# Designing a nanobody against a haloacid dehalogenase-like hydrolase

The target is a haloacid dehalogenase-like hydrolase from Bacteroidales.

Target sequence: MHGGATLALAETVAGLGSMILCNPDEFVVGMQVSGNHISSAHEGDTVRAVGTIIHKGRSSHIWNVDVFTSTDKLVSSVRVVNSILKKR

Starting nanobody, numbered sequentially along the chain: QVQLQQSGGGLVQAGGSLRLSCAASGRTTKSVLQGWFRQAPGKEREFVGGINWRRGKITYADSVRGRFTISRDDAKATVYLQMNSLKPEDTAVYYCATLGLGDEDDKLKVELIWGQGTQVTVSS

A model of the two together, with the target as the first chain:
Amino acid sequence: MHGGATLALAETVAGLGSMILCNPDEFVVGMQVSGNHISSAHEGDTVRAVGTIIHKGRSSHIWNVDVFTSTDKLVSSVRVVNSILKKR
Amino acid sequence: QVQLQQSGGGLVQAGGSLRLSCAASGRTTKSVLQGWFRQAPGKEREFVGGINWRRGKITYADSVRGRFTISRDDAKATVYLQMNSLKPEDTAVYYCATLGLGDEDDKLKVELIWGQGTQVTVSS
């Protein structure tokens, strides 16, 4: 899993995290993803993505998602911004 | 740390059935979402189906809806994927995954953890 794939993984983790936090009458829309690639040499699939909420607002969530290799090397640190919208 | 141990899988003829198991062990982190993904040769890993423990909802990808069923045994901390009416295009490595909520420090964290994968091969 490489550059673009780690951003997609981070979006998935943050999206699922926000869905867990939302009320049943709310849904999640991804707004922005920004990440820093930290390790360049990588041999296998990443086995862990860990999301930490940085800001839990009424209408937005900001997550930091760190992606690690199977040997716990940090591959990527990604900031994800989600909007929280009401269902009609 | 939660660890996921998969079992089941193997070779089966088209139209056949298999049941995959995914047993959780290790640290008792509360799992909120559990699901199954698969990866065919040369393709990206794709979602197959999952269960949201918090809402009690099970969701399936369109390609498997009606043929695959997710179930659980809480006493064994195990989630199952029952695969019926298998087709050659179902051939893939199947991964279970869990998204857990941590934790004790009142910092809200989520962690996606994968099982080791199990091969399913469907021959025509």

All structures here are predictions, and every outcome rests on scoring their interfaces, not on measurement.

## The helical face and the strand edge

Problem 1. The starting nanobody is the first template, the running best against which a trial is judged. Its Leu33 (CDR1) and Leu99 (CDR3) touch target Leu16, and Leu99 also reaches Ile20. Its Leu112 (CDR3) contacts target Val13 and pairs backbones with Ala49. What do L33V, L99A and L112W do?

Solution. The trial is predicted to be damaging, and no reliable pose emerges. Shrinking two leucines may thin the hydrophobic contact, while tryptophan may crowd the site at 112.

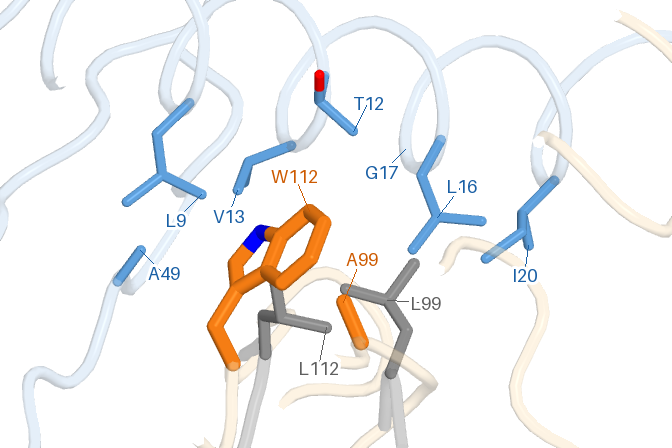
L112W and L99A near target Val13, Leu16, Ile20 and Ala49, with old side chains gray, new ones orange and target residues blue. The close-ups each come from a single predicted structure, whose polar contacts are dashed; only those that persist from model to model count as bonds in the text.

Problem 2. Binder Val32 (CDR1) touches target Ile20. In CDR3, Leu108 rests on target Leu21 and Val110 on Gly51 and Trp63, while their backbones hydrogen-bond to Ile53 and Gly51, respectively. How do V32P, L108A and V110L fare?

Solution. They are inferior by the score, and the binder's placement becomes uncertain. Valine favors the extended shape needed for strand pairing, so its replacement is one suspect.

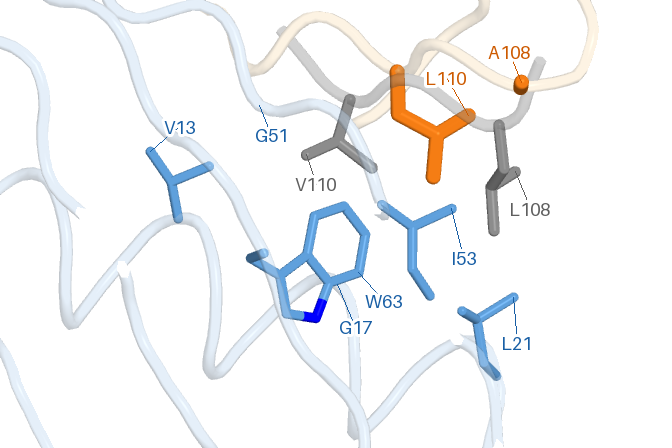
V110L and L108A beside target Leu21, Gly51, Ile53 and Trp63.

Problem 3. Between binder Leu108 and Val110, Lys109 lies against target Thr52. What happens when L108V, K109L and V110L change all three?

Solution. This is a predicted loss, again without a trustworthy pose. V110L recurs, hinting that a longer side chain fits poorly there, although it is never tested alone.

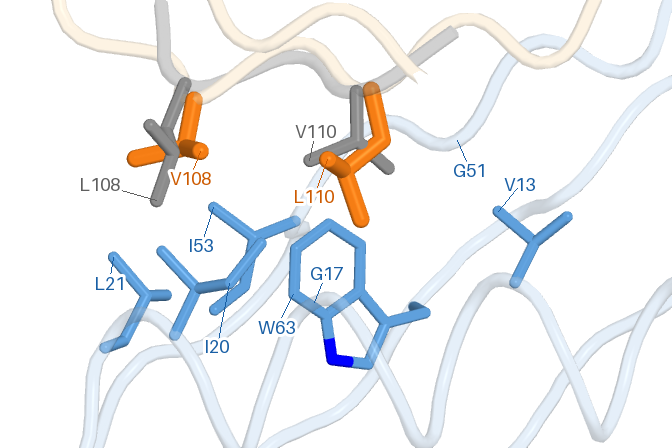
V110L and L108V near target Leu21, Gly51, Ile53 and Trp63.

## CDR1, CDR2 and the paired stretch of CDR3

Problem 4. Binder Leu33 touches target Leu16. In CDR2, Asn52 has no steady contact, while Arg55 hydrogen-bonds to the backbone of target Cys22 and rests on Pro24. What follows from L33W, N52F and R55Q?

Solution. A large predicted gain follows, and this variant becomes the template. Trp33 stays on target Leu16, Phe52 covers Leu16, Met19 and Ile20, and Gln55 gives up the arginine's contacts. In the framework, Glu44 now meets target Ala5, and Trp114 touches Thr46 and bonds to the Val47 backbone. Aromatic rings covering a greasy helical surface are the likely benefit, though no edit is isolated.

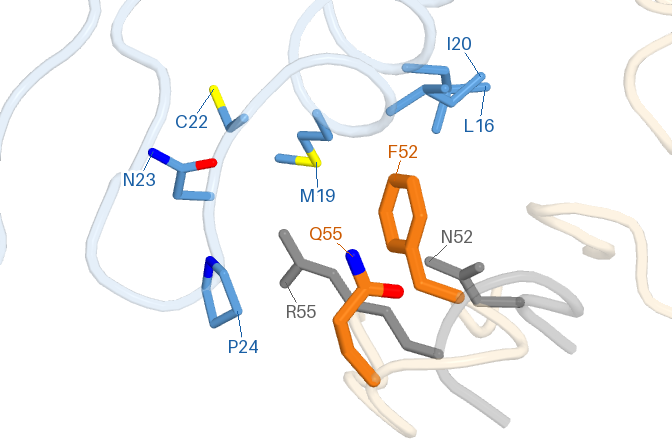
R55Q and N52F by target Leu16, Met19, Ile20, Cys22 and Pro24.

Problem 5. In CDR3, Lys107 grazes target Ile53, Val110 sits on Gly51 and Trp63, and Glu111 forms a salt bridge with Arg48 while touching Val50. How does the complex respond to K107Y, V110S and E111I?

Solution. The edits are predicted to destabilize it severely, leaving no dependable pose. Serine offers less nonpolar surface than valine, and isoleucine cannot form a salt bridge, so either could contribute.

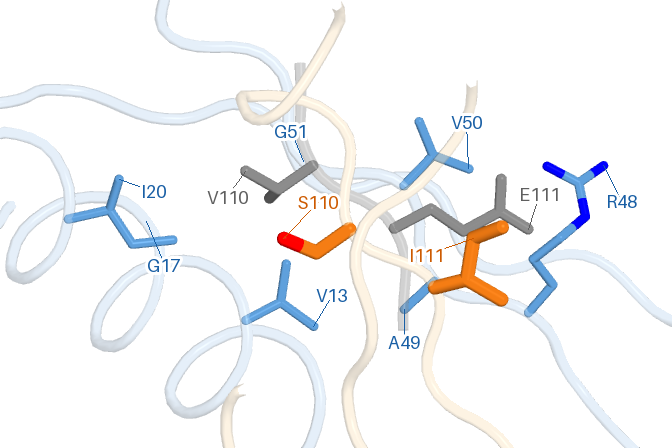
V110S and E111I near target Arg48, Val50 and Gly51.

Problem 6. Binder Val32 touches target Ile20, and Lys109 now lies on target Val50. What is the effect of V32A with K109R?

Solution. The pair is predicted to be advantageous and enters the template. Ala32 still reaches target Ile20. Arg109 keeps the Val50 contact but approaches the like charge of target Arg48, so the contacts do not explain the gain.

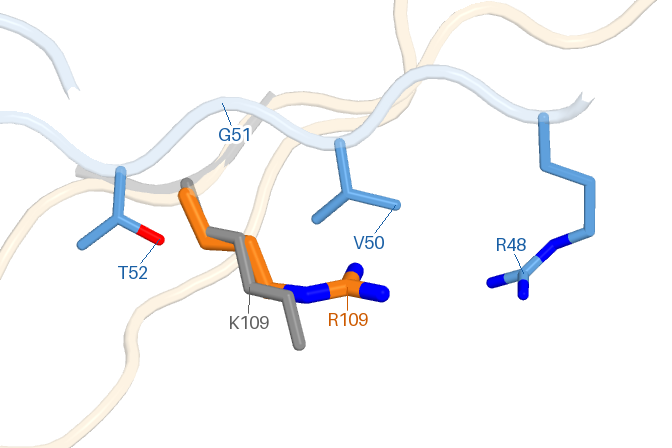
K109R alongside target Arg48, Val50, Gly51 and Thr52.

Problem 7. Binder Gln55 only brushes target Ile20, and Lys107 skims Thr52, Ile53 and Ile54. What do Q55R and K107R bring?

Solution. The score is essentially unchanged, so the template stays. Arg55 bonds to the backbones of target Met19 and Cys22 and touches Asn23 and Pro24, while Arg107 grazes Leu21 and Ile53. Hydrogen bonds at an exposed rim may do little more than replace bonds to water.

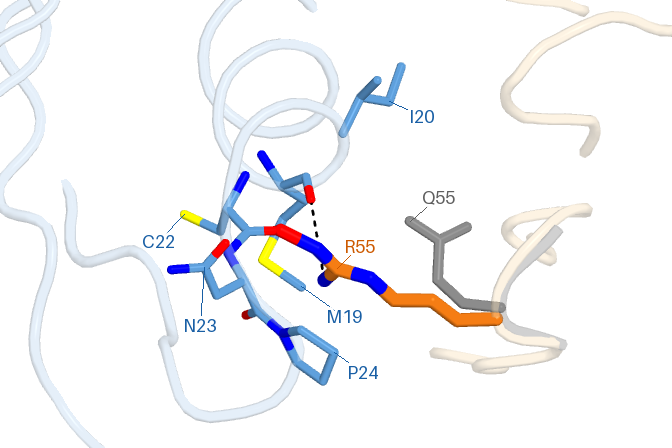
Q55R near target Met19, Cys22, Asn23 and Pro24.

Problem 8. Binder Arg54 (CDR2) brushes target Ile20, Arg109 lies on Val50 near Arg48, and Leu112 contacts Val13 and the Ala49 backbone. How do R54Y, R109K and L112M compare with the template?

Solution. They are inferior by the score. Tyr54 finds no steady partner, Lys109 shifts to target Thr52, which Lys107 also touches, and Met112 keeps both of leucine's contacts. Flexible methionine may fill the site less snugly, but the contacts leave the cause open.

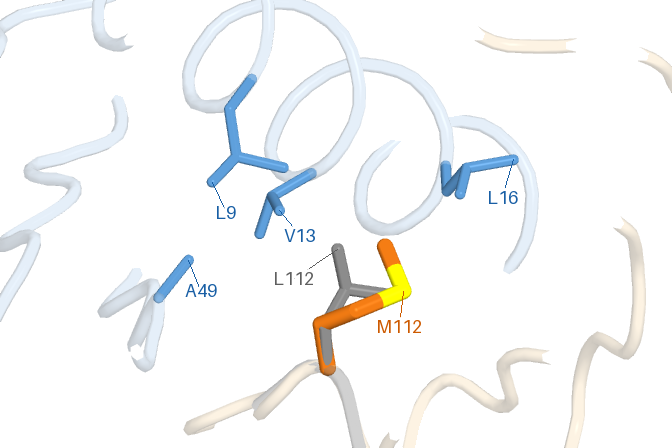
L112M among target Leu9, Val13, Leu16 and Ala49.

Problem 9. Binder Phe52 covers target Leu16, Met19 and Ile20, while Val110 and Leu112 pair with the target strand and touch Trp63 and Val13, respectively. What comes of F52W, V110R and L112I?

Solution. The predicted loss is large, and the model cannot place the binder with confidence. Arginine at 110 would put a long, charged side chain where compact valine sits, a plausible cause, though the other edits may also fit badly.

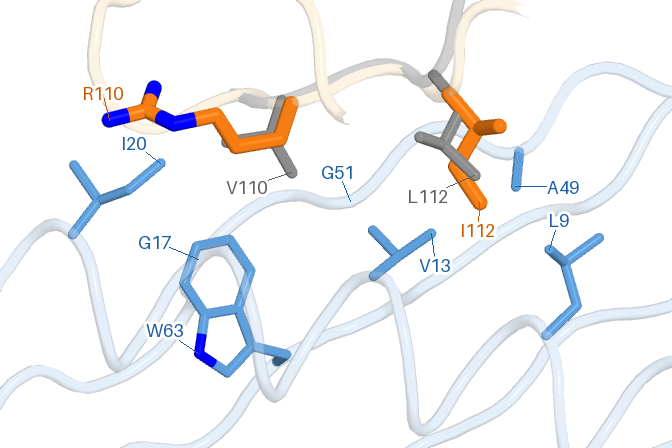
V110R and L112I near target Val13, Ala49, Gly51 and Trp63.

Problem 10. Binder Asp106 (CDR3) has no steady contact, and Leu108 rests on target Leu21 while pairing with Ile53. What do D106G and L108Q change?

Solution. Both are predicted to be tolerated together, with no real gain, and neither is kept. Gly106 stays clear of the target, Gln108 preserves both contacts, and Lys107 settles on target Thr52. Glutamine's methylene groups can apparently stand in for leucine here.

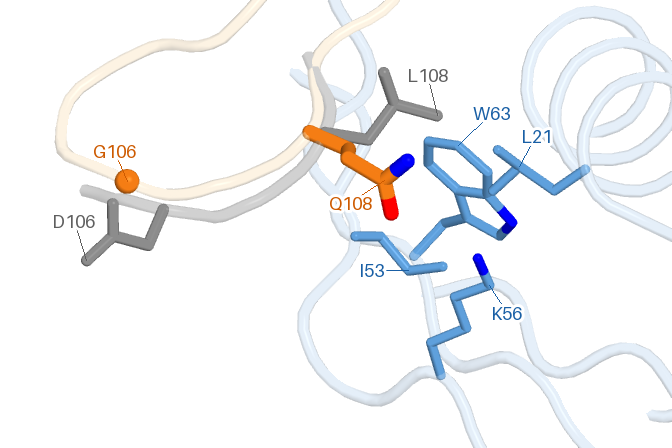
L108Q and D106G near target Leu21, Ile53, Lys56 and Trp63.

## The Leu16–Ile20 patch and the Arg48–Thr52 strand

Problem 11. Binder Leu99 touches target Leu16 and Ile20, and Arg109 lies on Val50. What happens with phenylalanine at both, through L99F and R109F?

Solution. The pair is predicted to be very damaging. Phe99 adds contacts with target Val13 and Gly17, while Phe109 only skims Gly51 and Thr52. More contacts need not mean a better fit: the ring at 99 may crowd the helix, or the change at 109 may carry the cost.

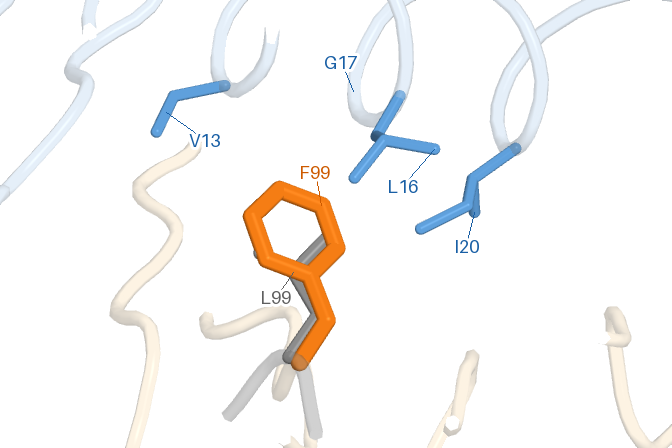
L99F against target Val13, Leu16, Gly17 and Ile20.

Problem 12. Binder Arg54 brushes target Ile20, Leu99 sits on Leu16 and Ile20, and Arg109 rests on Val50. How do R54A, L99I and R109G fare?

Solution. They are far inferior by the score. Ile99 keeps leucine's partners, but Ala54 makes no steady contact and Gly109 hardly reaches target Gly51 and Thr52. Binder Phe52 loses target Ile20, and binder Lys57 is no longer near target Lys87. Glycine may loosen the paired strand, and the helix appears less well covered.

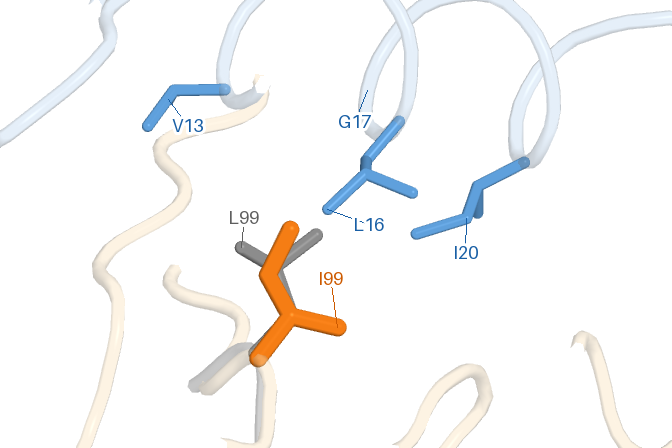
L99I beside target Val13, Leu16, Gly17 and Ile20.

Problem 13. Binder Thr59 (CDR2) has no steady contact, Glu104 (CDR3) grazes target Thr52, and Arg109 lies on Val50. What results from T59S, E104A and R109N?

Solution. The trial is predicted to destabilize the complex. Ser59 and Ala104 have no lasting partners. Asn109 hydrogen-bonds to target Thr52 but leaves Val50, and binder Trp114 loses its contact with target Leu9. The new bond probably does not repay the lost packing.

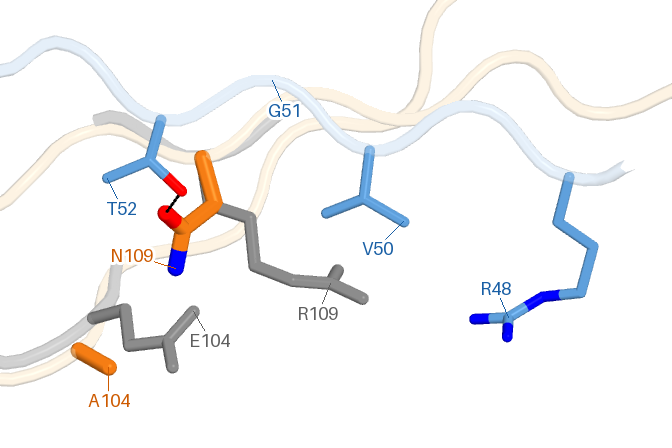
R109N and E104A near target Arg48, Val50 and Thr52.

Problem 14. Binder Gln55 brushes target Ile20, Leu99 touches Leu16 and Ile20, and Glu111 bridges to Arg48 beside Val50. What do Q55Y, L99I and E111L do?

Solution. They give a predicted loss. Tyr55 reaches target Pro24 and Ile99 holds the same partners, but Leu111 merely grazes Arg48, Ala49 and Val50. Binder Arg109 moves from target Val50 and Arg48 to Thr52, while binder Leu101 and Leu112 gain packing on Ile20 and Ala49, respectively. The missing salt bridge is a likely cost, though Ile99 also appeared in an earlier loss.

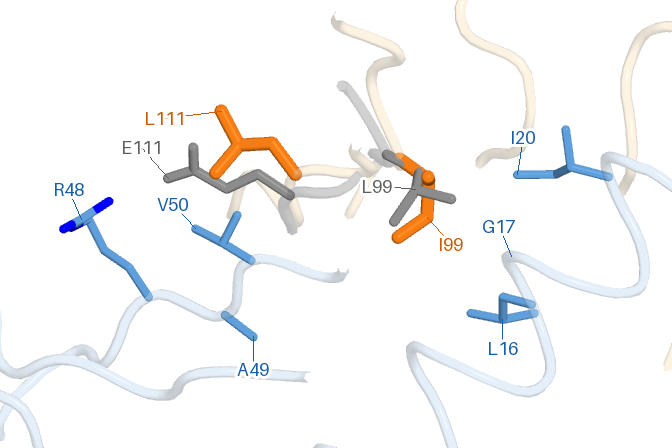
L99I and E111L near target Leu16, Ile20, Arg48 and Val50.

Problem 15. Binder Val110 sits on target Gly51 and Trp63, and Leu112 on Val13, both with their backbones paired to the target strand. How do V110D and L112M affect the complex?

Solution. They are predicted to destabilize it greatly. Both backbone bonds survive, Met112 keeps target Val13, and Asp110 touches Trp63 and adds a bond to the Gly51 backbone. Binder Leu101 and Lys107 pick up target Ile20 and Thr52, and Arg109 moves away from target Arg48. Stripping water from a carboxylate in a nonpolar site probably outweighs these additions, though Met112 may share the blame.

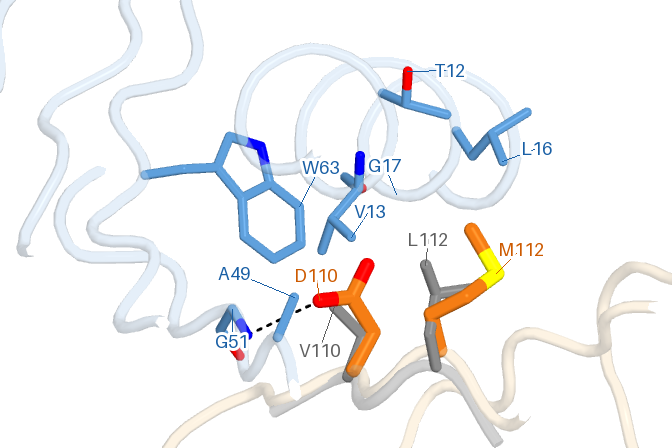
V110D and L112M near target Val13, Ala49, Gly51 and Trp63.

Problem 16. Binder Phe52 covers target Leu16, Met19 and Ile20. Lys57 (CDR2) touches target Met19 near the like-charged Lys87, and Leu112 contacts Val13 and Ala49. What about F52Y, K57G and L112M?

Solution. This combination is predicted to be damaging. Tyr52 keeps target Leu16 and Met19 but loses Ile20, Gly57 leaves the interface, and Met112 retains its contacts. Binder Gly42 gains a backbone hydrogen bond to target Glu43. Thinner coverage of the helix may outweigh any relief from charge repulsion.

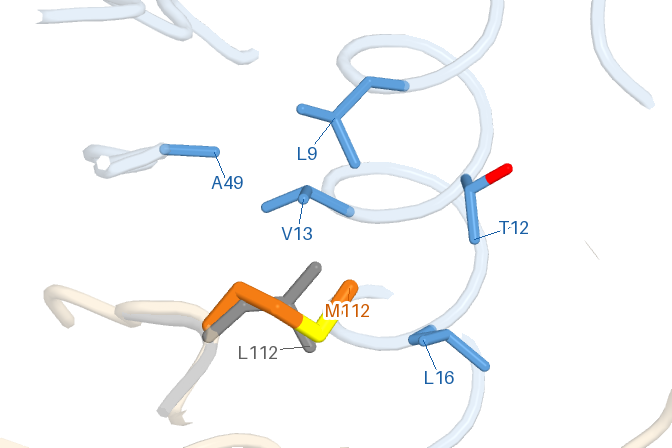
L112M near target Leu9, Thr12, Val13 and Ala49.

## CDR3 from target Lys56 to Ala49

Problem 17. Binder Thr29 (CDR1) and Gly102 (CDR3) have no steady contacts, while Leu108 rests on target Leu21 and pairs with Ile53. What follows from T29D, G102Y and L108Q?

Solution. The variant is superior by the score and becomes the template. Gln108 keeps both contacts and adds a hydrogen bond to target Lys56, and binder Arg109 is no longer close to target Arg48. The bond may help, but L108Q brought neither bond nor gain in trial 10. Asp29 and Tyr102 make no steady contact, so any help from them is probably indirect, perhaps through loop shape.

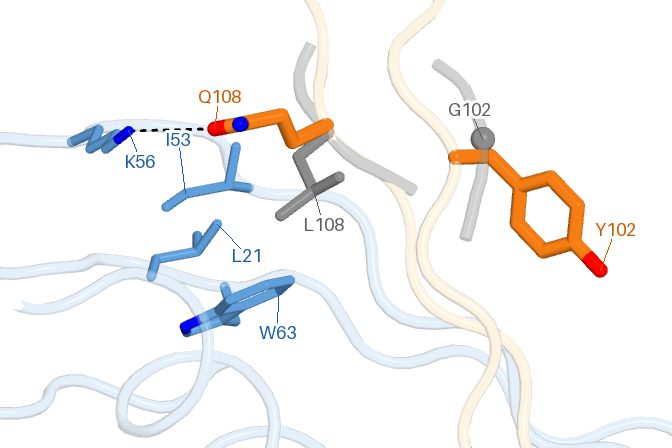
L108Q and G102Y near target Leu21, Ile53, Lys56 and Trp63.

Problem 18. Binder Lys107 now lacks a steady partner, and Arg109 lies on target Val50. What does swapping them, K107R with R109K, do?

Solution. The swap is predicted to be neutral, and the template stands. Both new side chains rest on target Thr52. Either long, basic residue seems acceptable at 109 in this setting.

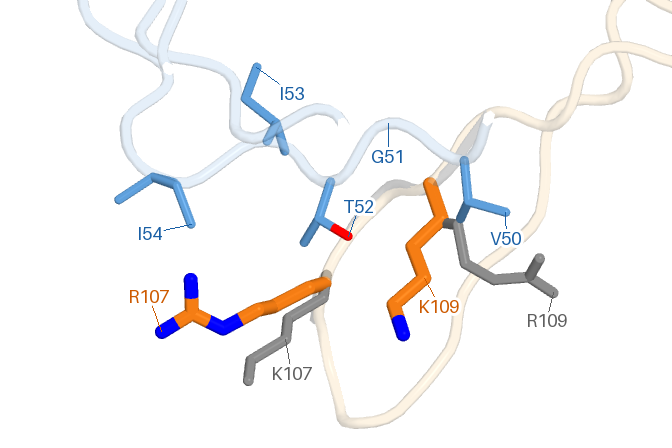
K107R and R109K along target Val50, Thr52 and Ile53.

Problem 19. Binder Leu99 touches target Leu16 and Ile20, Val110 sits on Gly51 and Trp63, and Leu112 meets Val13 and Ala49. How do L99I, V110L and L112K fare?

Solution. A large predicted loss results, with no credible pose. Lysine would bring a charge against nonpolar target Val13, and the other two edits have appeared only in losing trials.

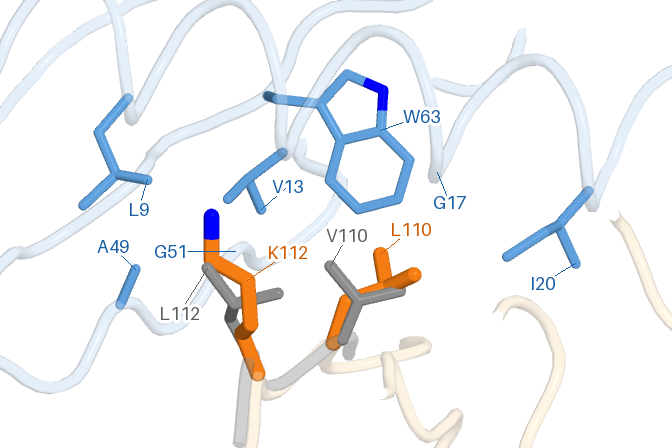
V110L and L112K near target Val13, Ala49, Gly51 and Trp63, with the variant laid onto the earlier design's pose.

## The whole interface

The best design is the template from trial 17, carrying T29D, V32A, L33W, N52F, R55Q, G102Y, L108Q and K109R. It is far superior to the start by the score, and its interface is predicted with confidence.

Final sequence: QVQLQQSGGGLVQAGGSLRLSCAASGRTDKSAWQGWFRQAPGKEREFVGGIFWRQGKITYADSVRGRFTISRDDAKATVYLQMNSLKPEDTAVYYCATLGLYDEDDKQRVELIWGQGTQVTVSS

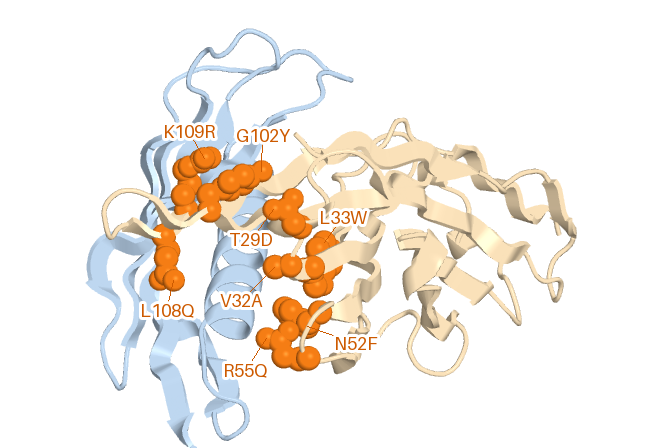
The final complex, with the target pale blue, the binder pale orange and side chains that differ from the start as orange spheres.

The predictions favor a binder that covers the target's hydrophobic helical face while pairing with its neighboring strand. On target Leu16, Met19 and Ile20, they favor aromatic Trp33 and Phe52 with Leu99, a small residue at 32 and the long side chain of Lys57. Binder Leu101 covers target Leu21, and framework Phe37, Glu44 and Trp114 extend the contact to target Thr12, Ala5 and Leu9, respectively.

Along the strand, the backbones of binder residues 108, 110 and 112 pair with target Ile53, Gly51 and Ala49. The favored side chains are compact valine at 110, leucine at 112 and glutamate at 111, opposite target Arg48. Position 109 suits a long, basic residue, and 108 accepts leucine or a glutamine able to reach target Lys56. Positions 55 and 107 appear more forgiving.

The predictions argue against charge or added bulk at 110 and 112, replacing Leu99, removing the salt bridge, and placing glycine, asparagine or phenylalanine at 109. Since every trial combines edits, these preferences are inferences, firmest where losses recur, as at 99, 110 and 112.